A histidine on one of the target's helices stood out at this site, because the starting binder hydrogen-bonded to both its backbone and its side chain. The target was an HTH bat-type domain-containing protein from Nitrososphaerota, possibly just one domain of it, and the binder was a 94-residue helical minibinder. Nothing was measured in a lab: all structures and outcomes here were computed predictions.

Target sequence: MVTEKDESTLLLTFLHNMGYVDEERAVEVGELSAALDLDTERVEEILRRLESDGYVARTRQRGGMVSFYLTGKGVIRVCSIYT

Starting binder: DEFKKLLRANLEYALSLVEKAKSKEEAVKVVERLIEIYKAQLEIVKAEDQEDEKVRIIIKYYEELIPIIKELLEKVKNGSIEEGLEFIREEINN

Predicted starting complex, target first:
Amino acid sequence: MVTEKDESTLLLTFLHNMGYVDEERAVEVGELSAALDLDTERVEEILRRLESDGYVARTRQRGGMVSFYLTGKGVIRVCSIYT
Amino acid sequence: DEFKKLLRANLEYALSLVEKAKSKEEAVKVVERLIEIYKAQLEIVKAEDQEDEKVRIIIKYYEELIPIIKELLEKVKNGSIEEGLEFIREEINN
Repeated sequence: MVTEKDESTLLLTFLHNMGYVDEERAVEVGELSAALDLDTERVEEILRRLESDGYVARTRQRGGMVSFYLTGKGVIRVCSIYT
Repeated sequence: DEFKKLLRANLEYALSLVEKAKSKEEAVKVVERLIEIYKAQLEIVKAEDQEDEKVRIIIKYYEELIPIIKELLEKVKNGSIEEGLEFIREEINN
């Protein structure tokens, strides 16, 4: 069973591995939901917490869709999982 | 040892991408993309406070990782998926 901390780690790791690291390389919540096999509502909850901690940031793509990317603090956080 | 753990985790990720590739062309594209991703992440980390020892360790990690993935690209591109897999597995077990 995946816990909330495990789900946050999976999400951060996914953003890192896929290179979603700036406004030009941001990902929509729906794509995250599909990739991680998590409900959209759950993904939004995790993202809100990660944004509050400064690990992700949101941007608005052309067409008005909200997308998220890993901040520099977020990249460091992911790398710190192994240290 | 912590540096080695970070490096191993990302080499295992690269291995998984090459293992999942259905053709040499796909494997080359995936590895090329991975190199671009790691280069972008290195630049992002370099913009952080380099007085922080953890930041410096992560920079050195990317600086070691990128040449290894570039060599993986050469093995796959100039040889085969199997040669790339052999190379990266040896790096992981090193």

That histidine was H16. Binder Q41, on helix 2, supplied those hydrogen bonds, and binder Y62, on helix 3, also bonded to its side chain. Along helix 2, binder I37, I44 and V45 lay against target G19, V21 and V75, respectively. The binder's loop residue E48 covered target G72 and I76, and its I58 rested on target I76 and C79. Helix 1 of the binder reached target N17, C79, Y82 and T83.

Every edit below was in the binder. Each mutant was built on and compared with the current lead, meaning the best design up to that point.

## Mutant 1: A9P, Q41K, E48F

With A9P, Q41K and E48F, the binder was predicted to grip the target far worse. Beforehand, A9 on helix 1 had touched target Y82, Q41 had bonded to target H16, and E48 had covered target G72 and I76. The mutant could not be placed reliably on the target, so there were no new contacts to read, and no single edit could take the blame. The starting design remained the current lead.

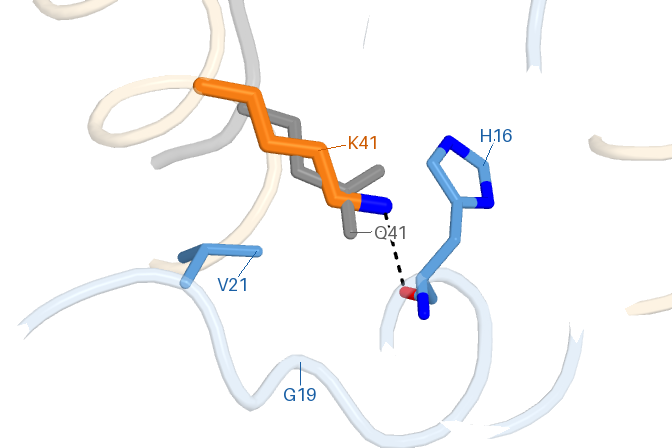
The Q41K edit near target H16, G19 and V21, with the old side chain in gray, the new one in orange and target residues in blue. The close-ups each come from a single predicted structure, whose polar contacts are dashed; the text counts only contacts that most of the models share.

## Mutant 2: Q41K

The thing to know about Q41K alone is that it weakened the predicted interaction. Lysine still lay against target H16 and V21 and bonded to the histidine's backbone, though in this model not to its side chain. A reasonable inference was that a longer, positively charged side chain suited this spot less well than a neutral amide, which can both donate and accept hydrogen bonds. The edit was dropped.

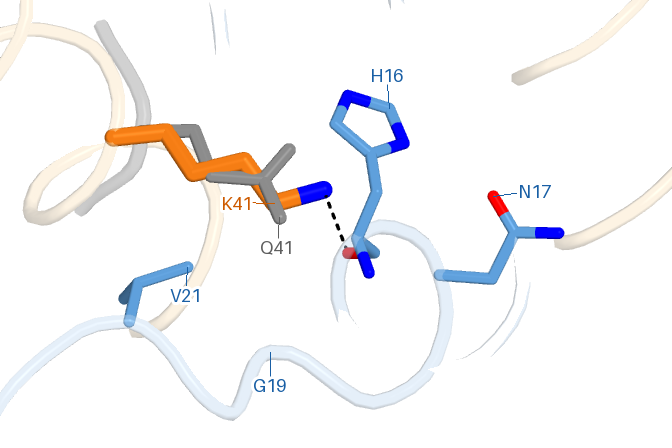
Binder Q41K beside target H16, N17, G19 and V21.

## Mutant 3: Y61M

In this binder, Y61M boosted predicted binding. Neither tyrosine nor methionine at this helix 3 position held a consistent contact with the target. Elsewhere, binder L6 picked up target T83, while binder Y62 lost its packing against target C79. Those shifts did not clearly explain the gain, although a flexible methionine may have let the helices settle differently. Y61M was carried forward in the current lead.

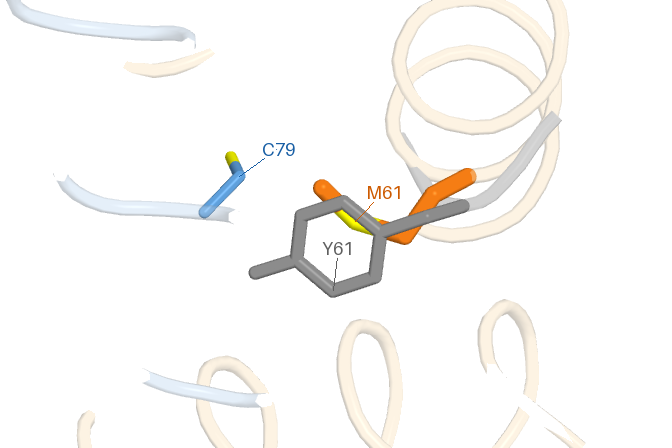
Binder Y61M shown with target C79.

## Mutant 4: A9G, Q41S, Y62H

For A9G, Q41S and Y62H together, the computed call was worse. Glycine only grazed target Y82. Serine kept a hydrogen bond to the side chain of target H16, lost the backbone bond, and sat against target V75 in place of V21. Histidine at position 62 gave up the tyrosine's bond to target H16 and merely brushed target V75 and C79.

Helix 1 also changed partners. Binder L6 traded target C79 and Y82 for S80, binder E2 left target T83, and binder N10 gained packing against target Y82 and a bond to the backbone of C79. Thinner hydrogen bonding around the target histidine was a plausible cause, but the edits could not be separated. None was kept.

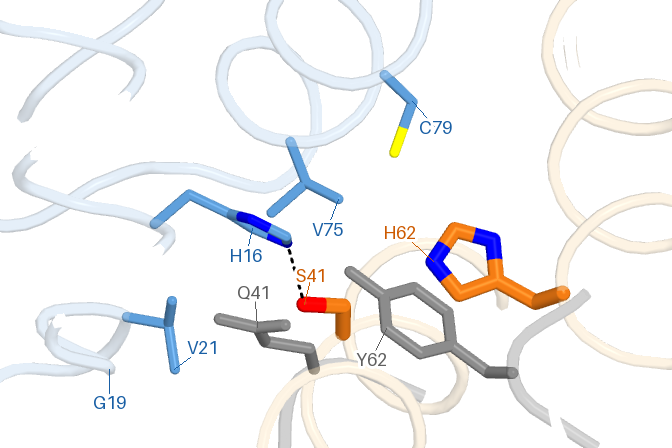
Binder Q41S and Y62H among target H16, G19, V21, V75 and C79.

## Mutant 5: A9V, E48K, I58F

With A9V, E48K and I58F, the modelled grip was much poorer. The original residues had met target Y82, G72, I76 and C79, but the mutant gave no trustworthy bound arrangement. Added bulk at positions 9 and 58 or the charge reversal in the loop could each have contributed. The set was discarded.

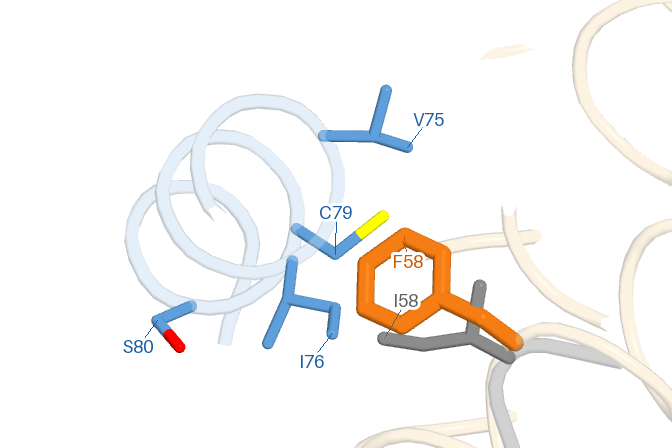
Binder I58F, with the mutant laid onto the earlier design's pose, near target V75, I76, C79 and S80.

## Mutant 6: V45A

The main point about V45A is that it sharply weakened the predicted interaction. Valine on helix 2 had nestled against target V75, and with alanine the complex became too uncertain to read. Since the edit removed only a pair of methyl groups, this hydrophobic contact appeared to be an anchor that alanine was too short to make. Valine stayed.

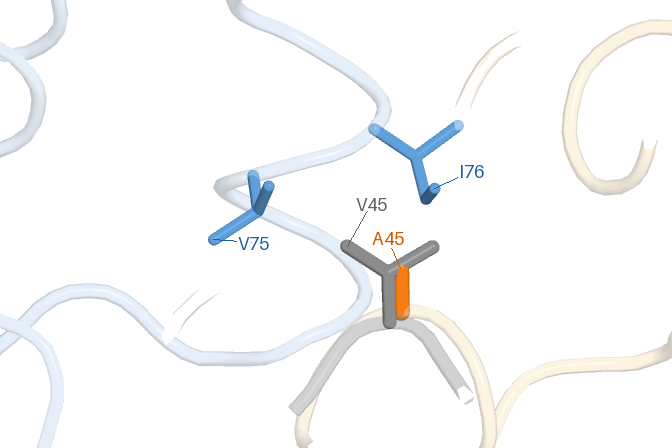
Binder V45A next to target V75 and I76.

## Mutant 7: I58M

In this binder, I58M greatly reduced expected binding. Isoleucine on helix 3 had rested on target I76 and C79, whereas the methionine mutant had no dependable placement. Both residues are hydrophobic and similar in size, which suggested that the compact, branched shape of isoleucine mattered. The edit was not kept.

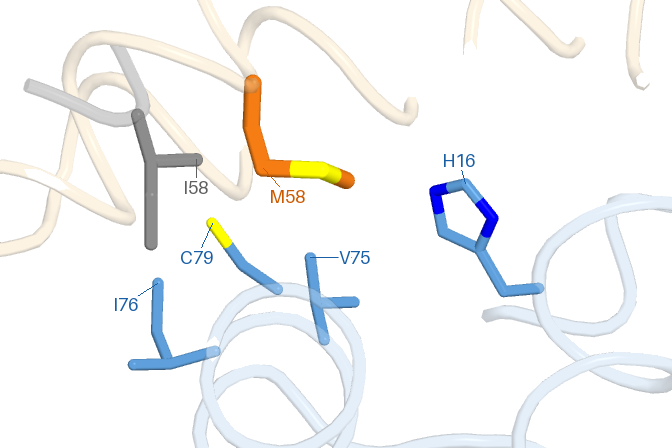
Binder I58M with target H16, V75, I76 and C79.

## Mutant 8: E48N

For E48N, the predicted verdict was worse. Glutamate in the binder's loop had spanned target G72 and I76, while asparagine reached only I76. The shorter side chain probably covered less of the target helix, although the loss of negative charge could also have mattered. Glutamate was retained.

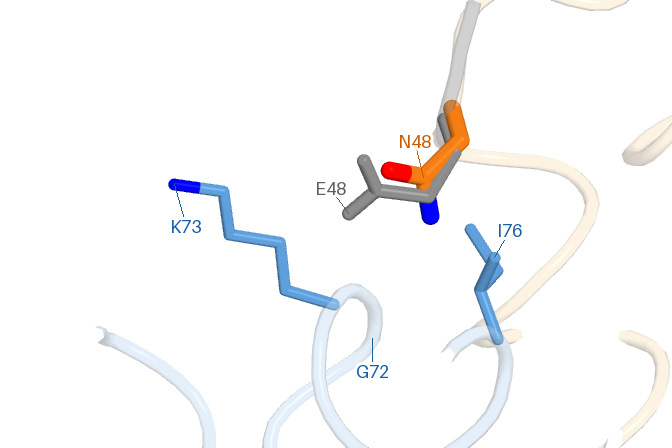
Binder E48N alongside target G72, K73 and I76.

## Mutant 9: E48G

With E48G, the binder was expected to hold the target far less well. The contacts with target G72 and I76 both disappeared, and glycine formed nothing lasting in their place. From glutamate to asparagine to glycine, the prediction declined as coverage shrank, which supported a packing role for this side chain. Glycine may also have loosened the loop. The current lead was unchanged.

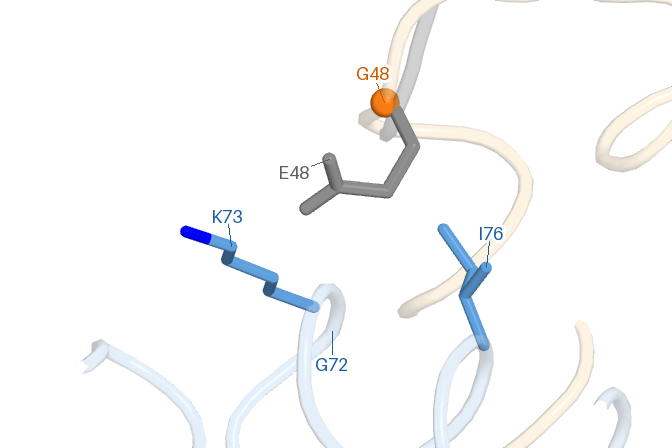
Binder E48G alongside target G72, K73 and I76.

## Mutant 10: L6I, I37N, I58F

The thing to know about L6I, I37N and I58F is that together they severely weakened the modelled interaction. Isoleucine at position 6 still met target C79, Y82 and T83, and phenylalanine at 58 still met target I76 and C79. Asparagine at 37 stayed against target G19 and added a hydrogen bond to the backbone of target M18.

The visible loss was at binder K54 on helix 3, which no longer touched target I76 or bonded to target S80. That seemed too little to explain such a drop. A poor fit for the aromatic ring would have agreed with the other edits at position 58, but I58F was not isolated. None of these edits was carried forward.

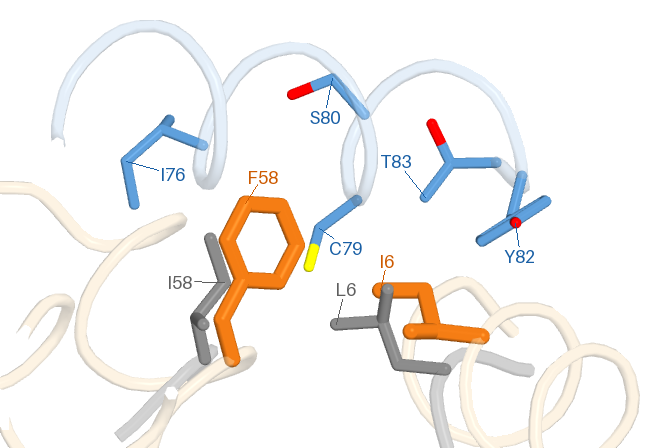
Binder L6I and I58F with target I76, C79, S80, Y82 and T83.

## Mutant 11: A9P

In this binder, A9P improved predicted binding. Proline lay against target Y82, as alanine had. Binder Y62 gained packing against target V75 and C79, while binder L6 left target Y82 and binder K54 lost its bond to target S80.

Proline often strains a helix, but its ring can also sit well against an aromatic side chain, and that fit or a small adjustment of helix 1 may have helped here. The same edit had been part of mutant 1, a reminder that a poor combination says little about each member. A9P joined Y61M in the current lead.

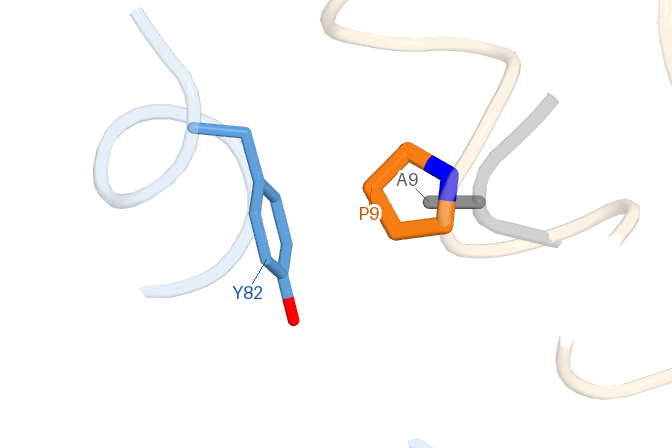
Binder A9P beside target Y82.

## Mutant 12: Q41K

For Q41K on the updated lead, the computed call was worse. This time lysine bonded to both the backbone and the side chain of target H16, and lay against target H16 and V21. Binder Y13 gained a bond to the backbone of target N17 and binder K54 regained its bond to target S80, while binder Y62 lost target C79.

A missing hydrogen bond therefore could not be the general explanation for lysine's effect. Its charge or length seemed a likelier cost, and glutamine stayed.

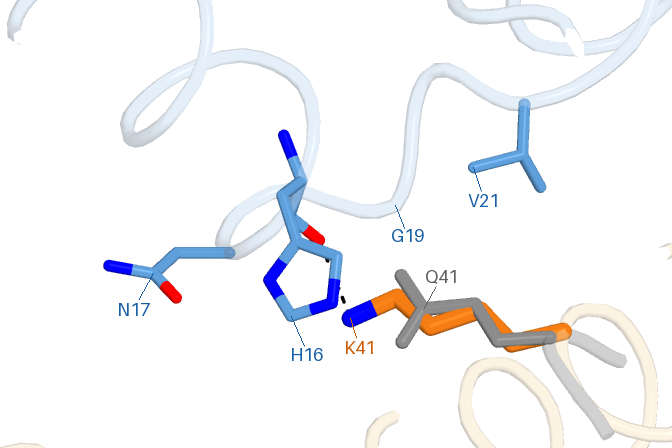
Binder Q41K near target H16, N17, G19 and V21.

## Mutant 13: A40S

With A40S, the binder was predicted to grip the target about the same. Alanine on helix 2 had just skimmed target R25, and serine made similarly faint contact with target V21, D22 and R25. Binder R33 also came near target R25, a pairing of positive charges. This looked like an edge position with room for a small polar group. The edit was not adopted.

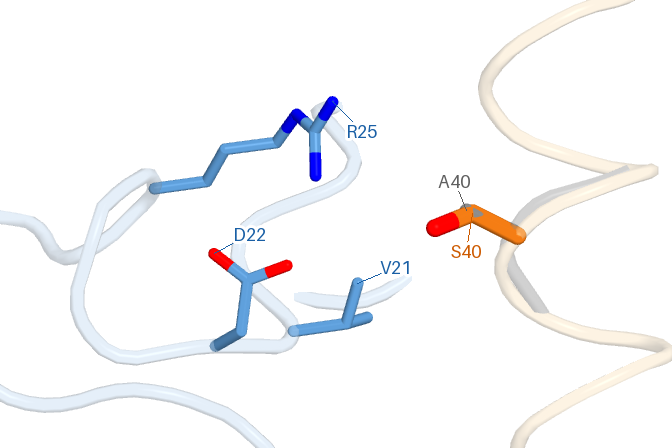
Binder A40S with target V21, D22 and R25.

## Mutant 14: M61R

What mattered about M61R was that it greatly weakened the computed interaction. Methionine had at most grazed target C79, whereas arginine pressed against it and hydrogen-bonded to its backbone. The added contacts did not explain the result. One possibility was that a large charged group paid more for shedding water beside this mostly nonpolar patch than the bond returned. Methionine was kept.

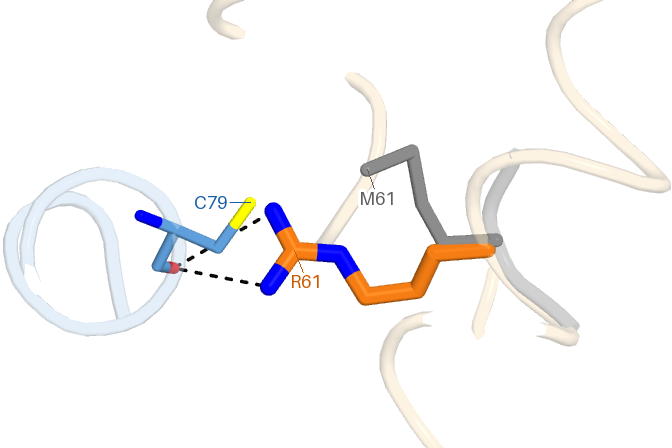
Binder M61R next to target C79.

## Mutant 15: A40T, K54M, K60E

In this binder, A40T, K54M and K60E together boosted modelled binding. Threonine lightly touched target V21 and D22, where alanine had skimmed target R25. On helix 3, methionine at 54 gave up lysine's packing against target I76 and only brushed target S80, while position 60 had no persistent contact before or after. Binder Y62 also lost target V75.

The contacts offered no clear reason for the gain. The more negative net charge or changes within the binder might have helped, but no single edit could be credited. All three entered the current lead.

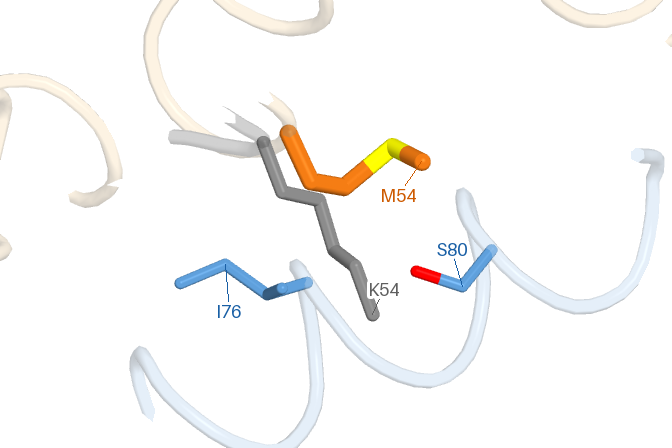
Binder K54M near target I76 and S80.

## Mutant 16: Q41K

For Q41K in this background, the prediction came out worse. Lysine kept the backbone and side-chain bonds to target H16 and lay against target H16 and V21. Binder Y13 bonded to the backbone of target N17, and binder T40 gained packing against target V21 and a bond to target R25. However, binder I44 lost target V21 and binder Y62 lost target C79. Lysine again seemed a poorer fit than the neutral amide despite the extra hydrogen bonds, and it was dropped.

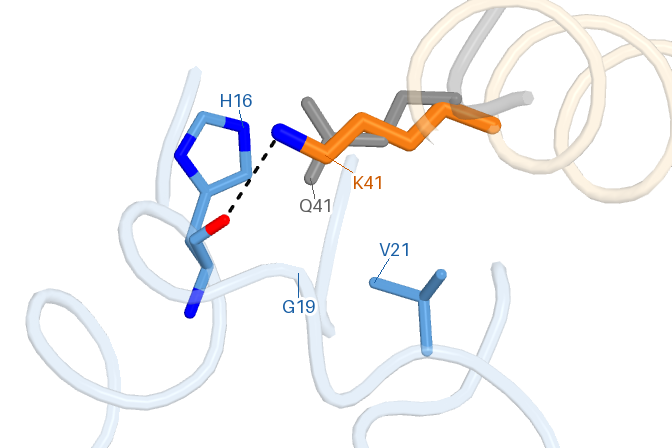
Binder Q41K with target H16, G19 and V21.

## Mutant 17: K5R

With K5R, the predicted grip was essentially unchanged. Lysine and arginine on helix 1 each made only glancing contact with target Y82. Exchanging one long, positive side chain for another at the rim probably changed little that the target could sense, and the current lead stayed as it was.

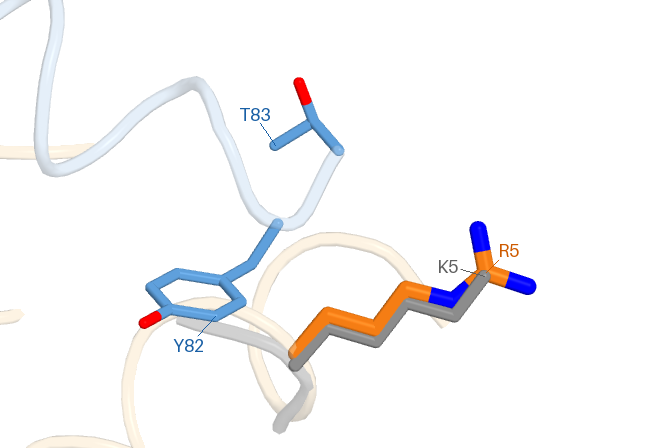
Binder K5R beside target Y82 and T83.

## The best design and what the predictions favored

Mutant 15 was the best overall, carrying A9P, A40T, K54M, K60E and Y61M. It was predicted to bind far better than the starting design, and its interface was modelled with confidence.

Final binder: DEFKKLLRPNLEYALSLVEKAKSKEEAVKVVERLIEIYKTQLEIVKAEDQEDEMVRIIIEMYEELIPIIKELLEKVKNGSIEEGLEFIREEINN

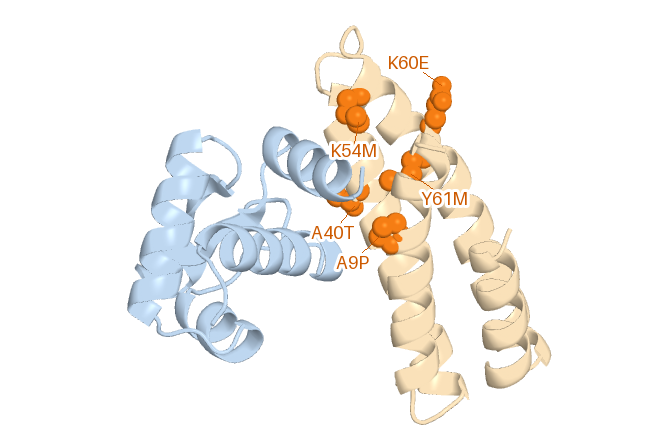
The whole final complex, with the target in pale blue, the binder in pale orange and side chains that differ from the start as orange spheres.

At target H16, the predictions favored neutral hydrogen-bonding partners: glutamine at binder position 41, supported by tyrosine at 62, although the latter was only changed in combination. Along the target helix from G72 to C79, they favored close-fitting side chains, with branched hydrophobic V45 and I58 and the full reach of E48 in the binder's loop. Against target Y82, proline at binder position 9 did better than alanine. Binder E2, L6, Y13, I37, I44 and V55 completed the interface, but none was tested alone.

The predicted gains came from around this core, including methionine at binder position 61, and conservative edits at positions 5 and 40 were tolerated. The changes to avoid, by these predictions, were lysine at 41, arginine at 61, shorter side chains at 45 or 48, and methionine or probably phenylalanine at 58.